Target, a DUF3467 domain-containing protein: MSDQAQEKHQLAGLDTRERGFSRPIAFEQGDGGYHAILRYETTRVVTTAHDTPGAALEELIRTLQGQGYSQLRSQLSVRGGTYLGSQEPWIEYPDPAQQPETPDGLISKFFAWFNRSPS

Starting minibinder, 70 residues: GLPQFGPEEIDLYRNDPDFRRQYEEKLADYQQAVASGDENFIRRVEAIIRNFFENYGRGARERARRAAQQ

Predicted starting complex, target first:
């Protein structure tokens, strides 16, 4: 109950089946810091301890990306027990680059694509 | 208040069992929040539902876009 009151983030994106989802991220405080927790369908992901909820959330994001989640974004939704409304920015987490077999593969294609359509 | 369906959500609720299941789970949470009387909890669940609508719609449009390219 009281652990719901201090800080929450809304996490949204596509799951491993490319279905859209939107779930709150809770944090539990332990002796070593904050753990971020996602409960979604049959999945429960818990991070290691971090000094701040934001750092724990970043680990959660990386973990989910490694599992196949994509287009992840988060928004601070509750701080100090108070909703912050829709005015908080969404933080977008770019999908992990499918690192090219060479360092220049995807980066070069991105720049070529970007320059091809400058206007 | 409980976020209202627009046309996209109406279509999803009628035709997409995954949307319906996830929405109904959130509706149950909303009902629990209302029963609790905790205004902050109610606002959190309302935000969860709004974000779910936005993200599910984005995923559905992305899947449709990808299918059109194949």
């Amino acid at each position: 109950m009281s652990d719901q009151a201090q800080e929450k983030h809304q996490l949204a994106g596509l799951d491993t089946r490319e279905r859209g989802f939107s779930r709150p991220i809770a944090f539990e405080q332990g002796d070593g810091g904050y753990h971020a927790i996602l409960r979604y369908e049959t999945t429960r992901v818990v991070t290691t301890a971090h000094d701040t909820p934001g750092a724990a959330l970043e680990e959660l994001i990386r973990t989910l990306q490694g599992q196949g989640y994509s287009q992840l974004r988060s928004q601070l939704s509750v701080r100090g027990g108070t909703y912050l409304g829709s005015q908080e920015p969404w933080i977008e987490y770019p999908d992990p680059a499918q690192q090219p077999e060479t360092p220049d593969g995807l980066i070069s294609k991105f720049f070529a694509w970007f320059n091809r359509s400058p206007s | 208040g409980l976020p209202q369906f627009g046309p996209e959500e109406i279509d999803l609720y009628r035709n997409d069992p995954d949307f319906r299941r996830q929405y109904e789970e959130k509706l149950a949470d909303y009902q629990q929040a209302v029963a609790s009387g905790d205004e902050n909890f109610i606002r959190r669940v309302e935000a969860i539902i709004r974000n779910f609508f936005e993200n599910y719609g984005r995923g559905a449009r992305e899947r449709a876009r990808r299918a059109a390219q194949q």

The site spans several target strands and adjoining loops, with charged residues such as Glu18, Glu41 and Arg73, aromatic Tyr83 and Trp90, and accessible backbone. The binder faces it with helices 2 and 3. All structures and outcomes here are computed, and none has been checked by experiment. Each variant is made from, and compared with, the best binder so far, called the template.

## Variant 1

Ile48 in binder helix 3 rests against target Gln10. Is complex formation favoured or disfavoured by changing isoleucine 48 to serine?

Prediction: Disfavoured. No reliable pose emerges, but small, polar serine probably gives up useful nonpolar packing.

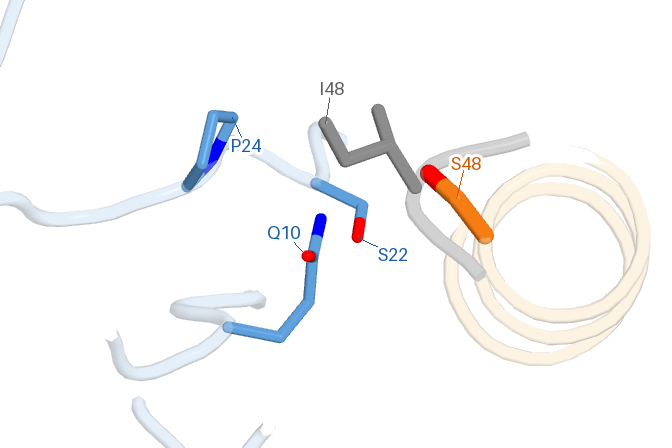
Isoleucine 48 (gray) to serine (orange), with target Gln10, Ser22 and Pro24 in blue. Throughout, dashed lines are the polar contacts of just the one model drawn; some don't hold up in repeat predictions, and the text doesn't count them.

## Variant 2

In helix 2, Arg21 pairs with target Glu41 near target Arg19, while Gln22 grazes target Gly20, Phe21 and Tyr40. How does changing arginine 21 and glutamine 22 to tyrosines alter recognition?

Prediction: Recognition worsens greatly. The binder cannot be placed with confidence. The lost salt bridge, the added bulk or both may be responsible.

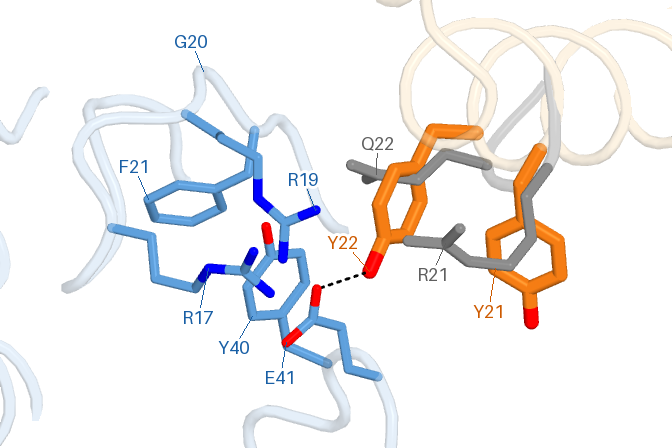
Arginine 21 and glutamine 22 to tyrosines, near target Arg19, Tyr40 and Glu41.

## Variant 3

Arg44 in helix 3 lies against target Tyr83. Is arginine 44 to asparagine likely to harm binding?

Prediction: No, it is likely highly beneficial, and this becomes the template. Asn44 keeps that contact and hydrogen-bonds to the backbone of target Gly85 and Ser86. Binder Asn40 and Arg43 gain packing on the same loop, suggesting that the shorter side chain lets the helix settle closer.

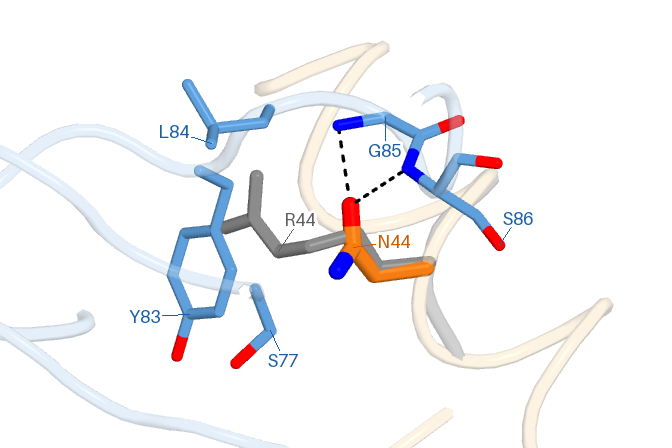
Arginine 44 to asparagine by target Tyr83, Gly85 and Ser86, with the old binder overlaid on the new pose.

## Variant 4

Arg66, late in helix 3, forms a salt bridge with target Glu18. Is arginine 66 to tyrosine likely to hurt the interaction?

Prediction: Yes, severely. No dependable pose is found. Neutral tyrosine cannot replace the charge pair, which may anchor this end of the helix.

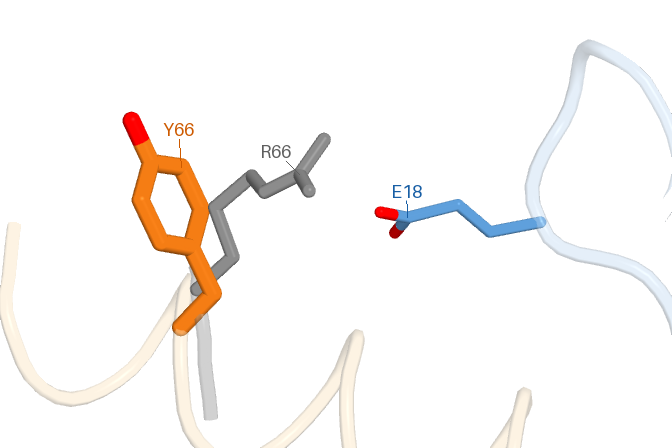
Arginine 66 to tyrosine by target Glu18, with the variant overlaid on the earlier pose.

## Variant 5

Phe41 in helix 3 leans on target Tyr83. Does phenylalanine 41 to leucine compromise recognition?

Prediction: Yes, badly. Leucine still touches Tyr83, but binder Asn40 loses contacts with target residues 83 to 85. The aromatic ring may help seat this loop.

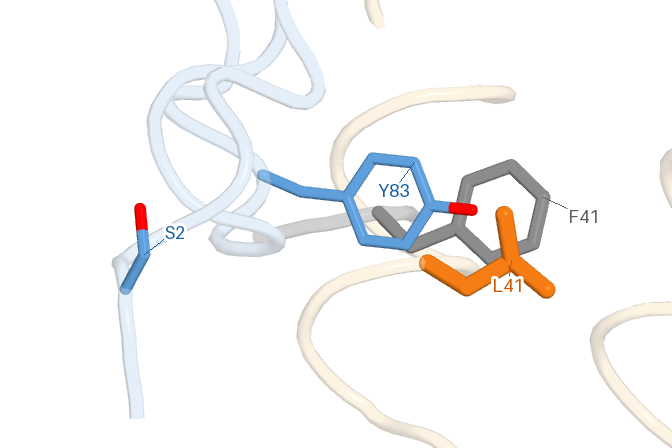
Phenylalanine 41 to leucine, with target Ser2 and Tyr83.

## Variant 6

Lys26 in helix 2 touches target Ser22 and hydrogen-bonds to its backbone. Is binding impaired by changing lysine 26 to asparagine?

Prediction: Yes, impaired. Asn26 keeps that bond and adds one to target Arg23, but the pose shifts and binder Asn40 loses its packing against target Leu84 and Gly85. The local gain seems to cost fit elsewhere.

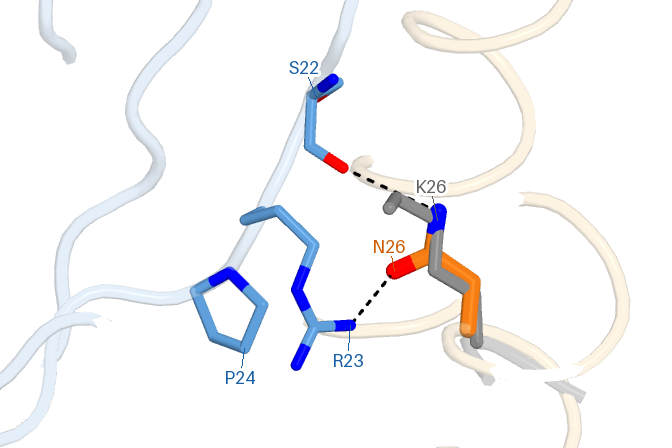
Lysine 26 to asparagine by target Ser22 and Arg23, with the old binder overlaid on the new pose.

## Variant 7

The template's Phe41 contacts target Tyr83. Is complex formation favoured or disfavoured by changing phenylalanine 41 to isoleucine?

Prediction: Strongly disfavoured. The pose is uncertain, but together with leucine, this suggests that hydrophobicity alone cannot replace the flat ring.

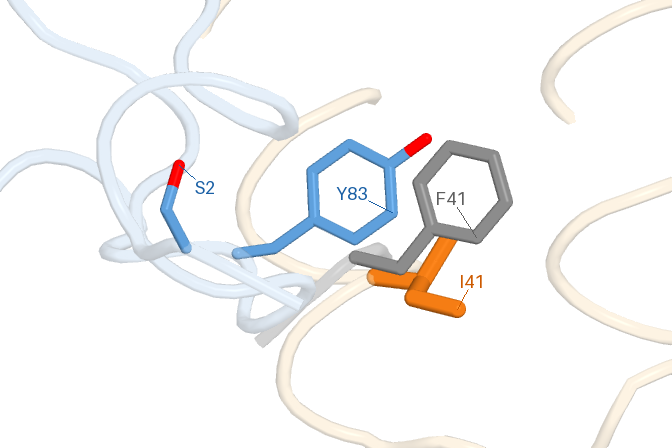
Phenylalanine 41 to isoleucine, with target Ser2 and Tyr83.

## Variant 8

In helix 3, Ala47 brushes target Ser86, while Glu62 hydrogen-bonds to target Gln71 near the like-charged target Glu18. How do alanine 47 to serine and glutamate 62 to arginine together alter recognition?

Prediction: Recognition improves, and both enter the template. Ser47 hydrogen-bonds to target Ser86 and Trp90, while Arg62 meets target Leu14 and forms a salt bridge with Glu18. Either the new bonds or relief of charge repulsion could explain the gain.

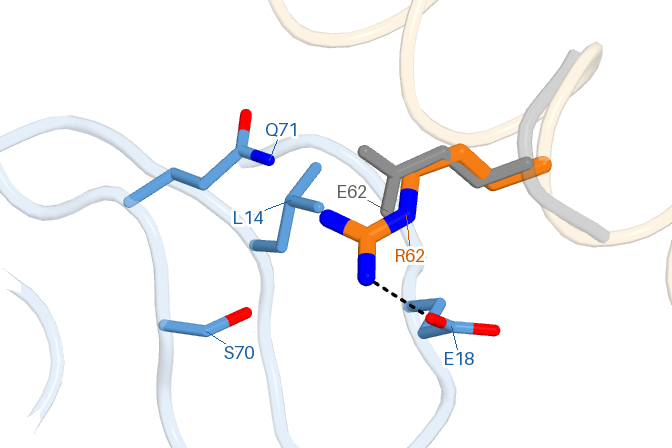
Glutamate 62 to arginine by target Leu14, Glu18 and Gln71, with the old binder overlaid on the new pose.

## Variant 9

In helix 3, Ile48 meets target Gln10 and Tyr56 covers target Gly20. Is isoleucine 48 to glutamine, with tyrosine 56 to phenylalanine, likely to harm binding?

Prediction: Yes, it is likely very harmful. Both contacts persist, though binder Phe52 leaves target Ser22. Polarity at 48 would fit the serine result, but the missing hydroxyl at 56 could also matter.

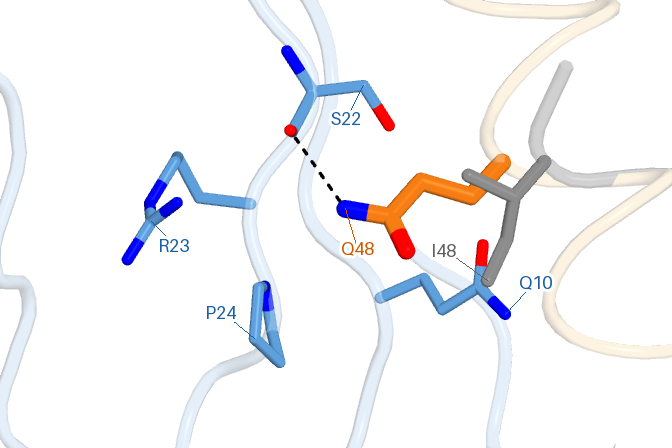
Isoleucine 48 to glutamine, with target Gln10 and Ser22.

## Variant 10

Phe41 still sits against target Tyr83 in a template that now carries Ser47 and Arg62. Is phenylalanine 41 to leucine likely to hurt the interaction here?

Prediction: Yes, it likely hurts. Leucine reaches Tyr83, but binder Asn44 changes backbone partners and Ser47 loses its bond to target Trp90. Again the ring appears to position its neighbours.

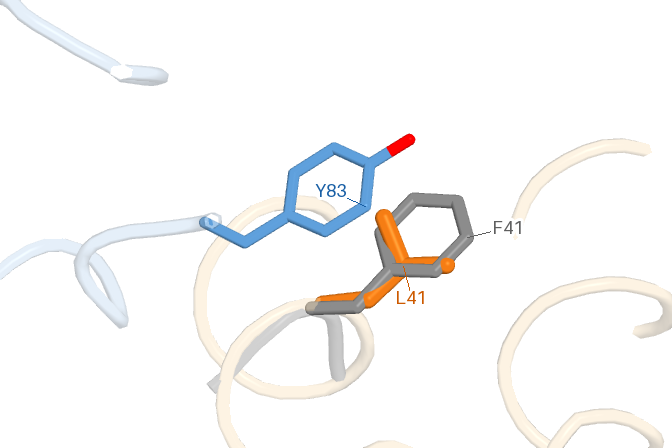
Phenylalanine 41 to leucine beside target Tyr83.

## Variant 11

Binder Arg62 touches target Leu14 and pairs with Glu18. Does arginine 62 to serine compromise recognition?

Prediction: No, recognition is essentially unaffected, and the template keeps arginine. Ser62 hydrogen-bonds to target Glu18, so the salt bridge seems dispensable. Variant 8 may owe its gain to Ser47 or to removing glutamate.

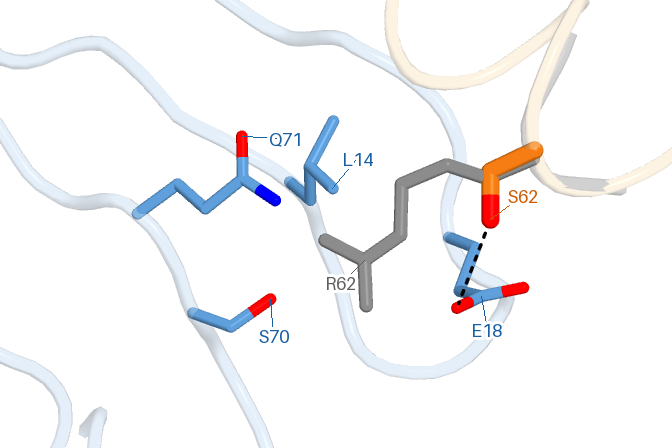
Arginine 62 to serine, with target Leu14 and Glu18.

## Variant 12

Binder Gln22 now hydrogen-bonds to the backbone of target Gly20. Is binding impaired by changing glutamine 22 to threonine?

Prediction: No, it is preserved, and the template stays. Thr22 makes no lasting target contact, while binder Glu54 pairs with target Arg73. The lost bond is probably minor or compensated.

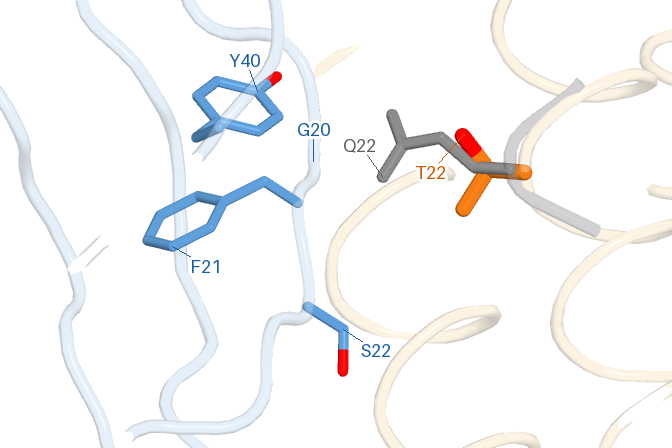
Glutamine 22 to threonine, with target Gly20, Phe21 and Ser22.

## Variant 13

Binder Arg62 contacts target Leu14 and Glu18. Is complex formation favoured or disfavoured by changing arginine 62 to tryptophan?

Prediction: Disfavoured. Trp62 touches and hydrogen-bonds to Glu18, but binder Ser47 loses its bond to target Trp90, and Phe52 leaves target Phe21. The rigid bulk may disturb the fit along the helix.

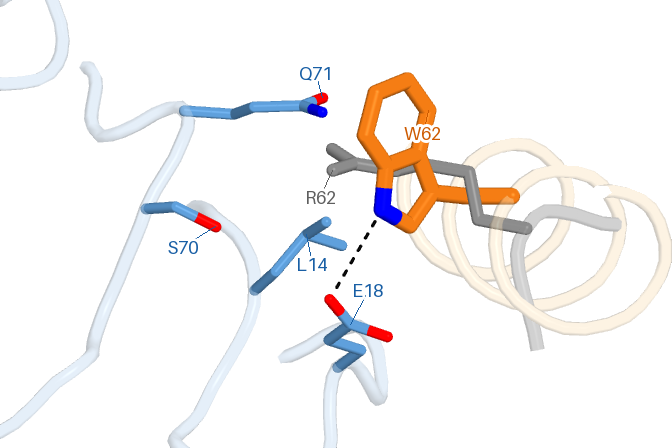
Arginine 62 to tryptophan, with target Leu14 and Glu18.

## Variant 14

Asn55, midway along helix 3, now only skims target Ala12, Gly13, Leu14, Gly20, Phe21 and Arg73. How does asparagine 55 to isoleucine alter recognition?

Prediction: Recognition improves, giving a new template. Ile55 nestles against target Gly13, Leu14 and Arg73, probably filling a loosely occupied space with nonpolar surface. The gain comes even though binder Arg62 loses its salt bridge.

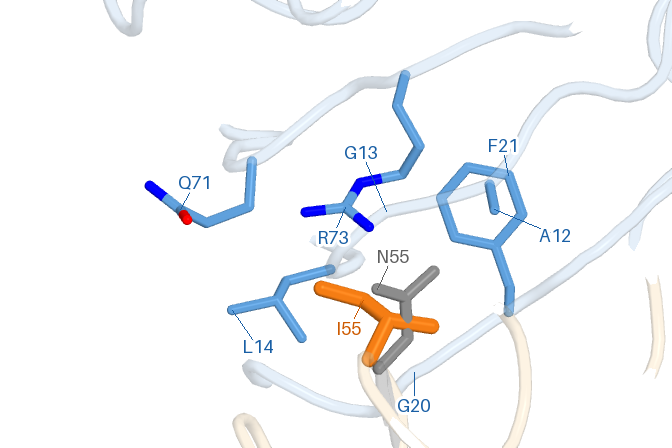
Asparagine 55 to isoleucine, with target Gly13, Leu14 and Arg73.

## Variant 15

Gly59 in helix 3 makes glancing contact with target Leu14 and Glu18. Is glycine 59 to threonine likely to harm binding?

Prediction: Yes, likely harmful. Thr59 hydrogen-bonds to the backbone of target Glu18 and Gly20, but binder Arg63 loses its hold on Glu18. The added side chain may crowd out a more useful contact.

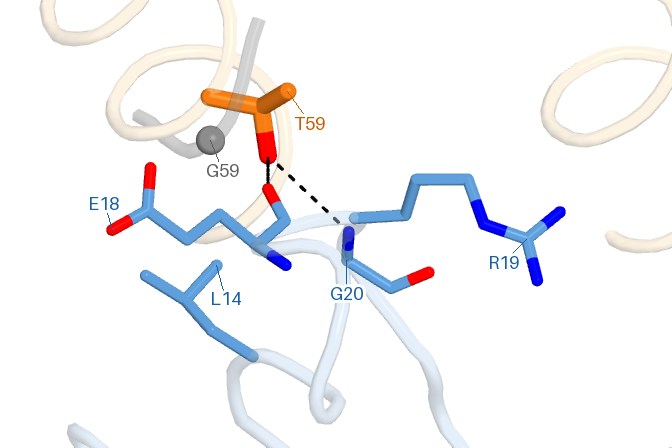
Glycine 59 to threonine, with target Leu14, Glu18 and Gly20.

## Variant 16

In helix 3, Phe52 lies on target Ser22 and Tyr56 on target Gly20. Is phenylalanine 52 to serine, with tyrosine 56 to glutamine, likely to hurt the interaction?

Prediction: Yes, it likely hurts. Ser52 has no stable partner, and binder Arg21 loses its salt bridge, although Gln56 touches Gly20 and bonds to its backbone. Reduced aromatic packing is a plausible cause, but neither substitution can be singled out.

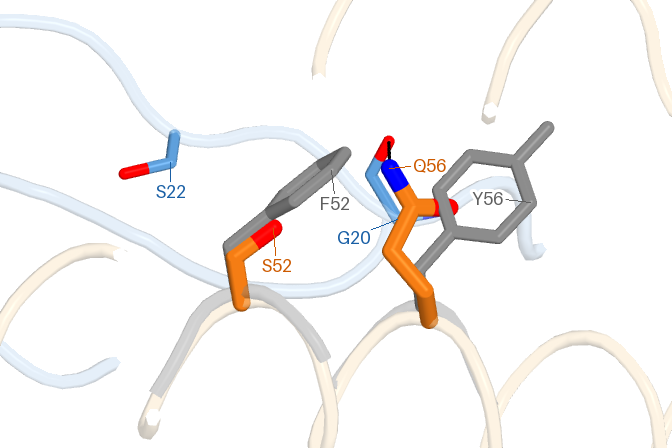
Phenylalanine 52 to serine and tyrosine 56 to glutamine, with target Gly20 and Ser22.

## Variant 17

Asn51 in helix 3 sits against target Arg73 and Trp90. Does asparagine 51 to threonine compromise recognition?

Prediction: No, recognition is about the same, and the template is retained. Thr51 keeps both contacts and hydrogen-bonds to Trp90, perhaps offsetting lost packing between binder Ile55 and target Arg73.

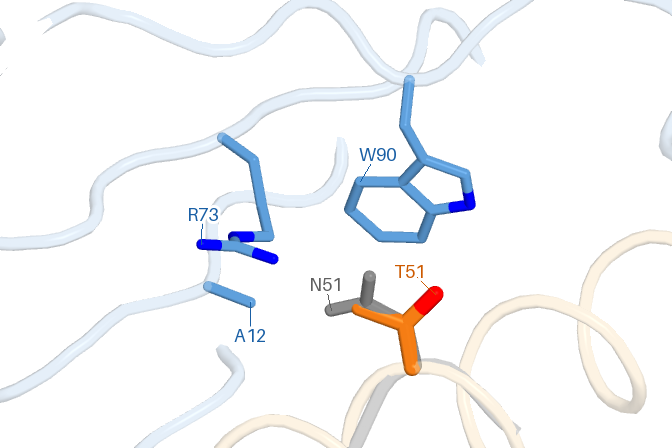
Asparagine 51 to threonine, with target Arg73 and Trp90.

## Variant 18

The template's Ile48 touches target Gln10. Is binding impaired by changing isoleucine 48 to valine?

Prediction: No, it is preserved, and the template keeps isoleucine. Valine holds the same contact, suggesting that a smaller branched, nonpolar side chain suffices.

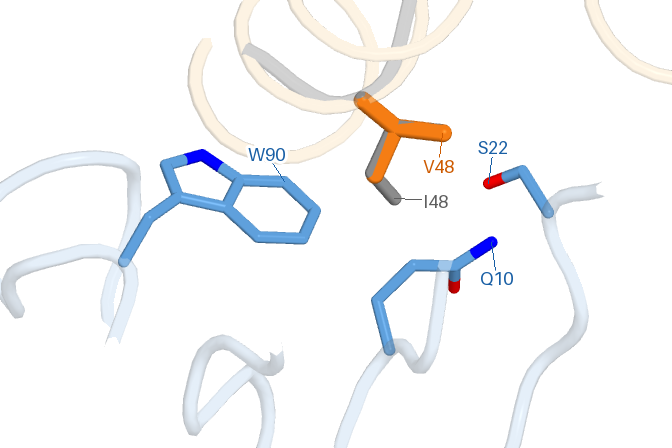
Isoleucine 48 to valine, with target Gln10, Ser22 and Trp90.

## Variant 19

Binder Asn40 grips target Tyr83, Leu84 and Gly85 through packing and backbone hydrogen bonds, while Ile55 meets target Gly13, Leu14 and Arg73. Is complex formation favoured or disfavoured by asparagine 40 to threonine plus isoleucine 55 to glutamate?

Prediction: Strongly disfavoured. Thr40 loses the Leu84 contact and the bond to Gly85. Glu55 touches target Ala12 and pairs with Arg73, but leaves Gly13 and Leu14. Poorer packing at either position could outweigh the new salt bridge.

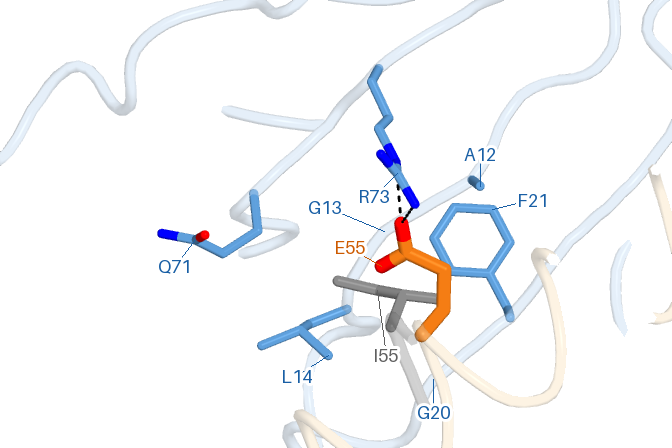
Isoleucine 55 to glutamate, with target Ala12, Leu14 and Arg73.

## The resulting design

Variant 14 ranks best, with predicted binding far better than the start's. It carries arginine 44 to asparagine, alanine 47 to serine, asparagine 55 to isoleucine and glutamate 62 to arginine.

Final sequence: GLPQFGPEEIDLYRNDPDFRRQYEEKLADYQQAVASGDENFIRNVESIIRNFFEIYGRGARRRARRAAQQ

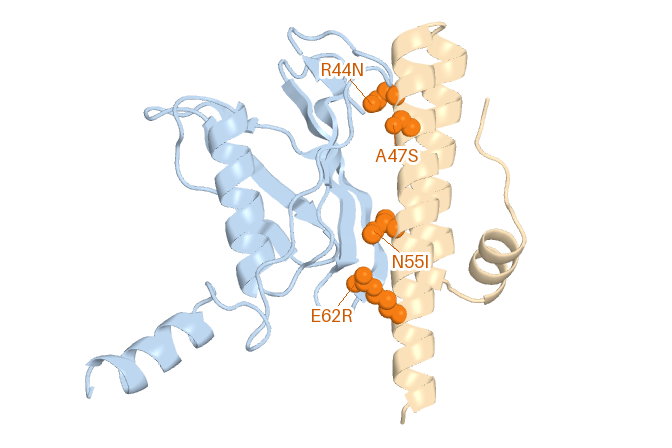
The final complex, with the target pale blue, the binder pale orange and side chains that differ from the start as orange spheres.

The predictions favour a binder whose helix 3 carries most of the interface. At one end, they favour aromatic Phe41 against target Tyr83 and compact, polar Asn44 beside that loop. Asn40 and Ser47 add hydrogen bonds there, though neither is tested alone. In the middle, they favour branched nonpolar residues, isoleucine or valine at 48 and isoleucine at 55, and probably the rings of Phe52 and Tyr56. At the far end, they favour Arg66 paired with target Glu18, and Gly59 leaving room for Arg63. Helix 2 fares best keeping Lys26 and perhaps Arg21, the partner of target Glu41.

Threonine is tolerated at binder positions 22 and 51, as is serine at 62. The predictions discourage aliphatic replacements at 41, polarity at 48, a larger residue at 59, tryptophan at 62 and tyrosine at 66. An extra hydrogen bond or salt bridge is not expected to help when it costs packing elsewhere.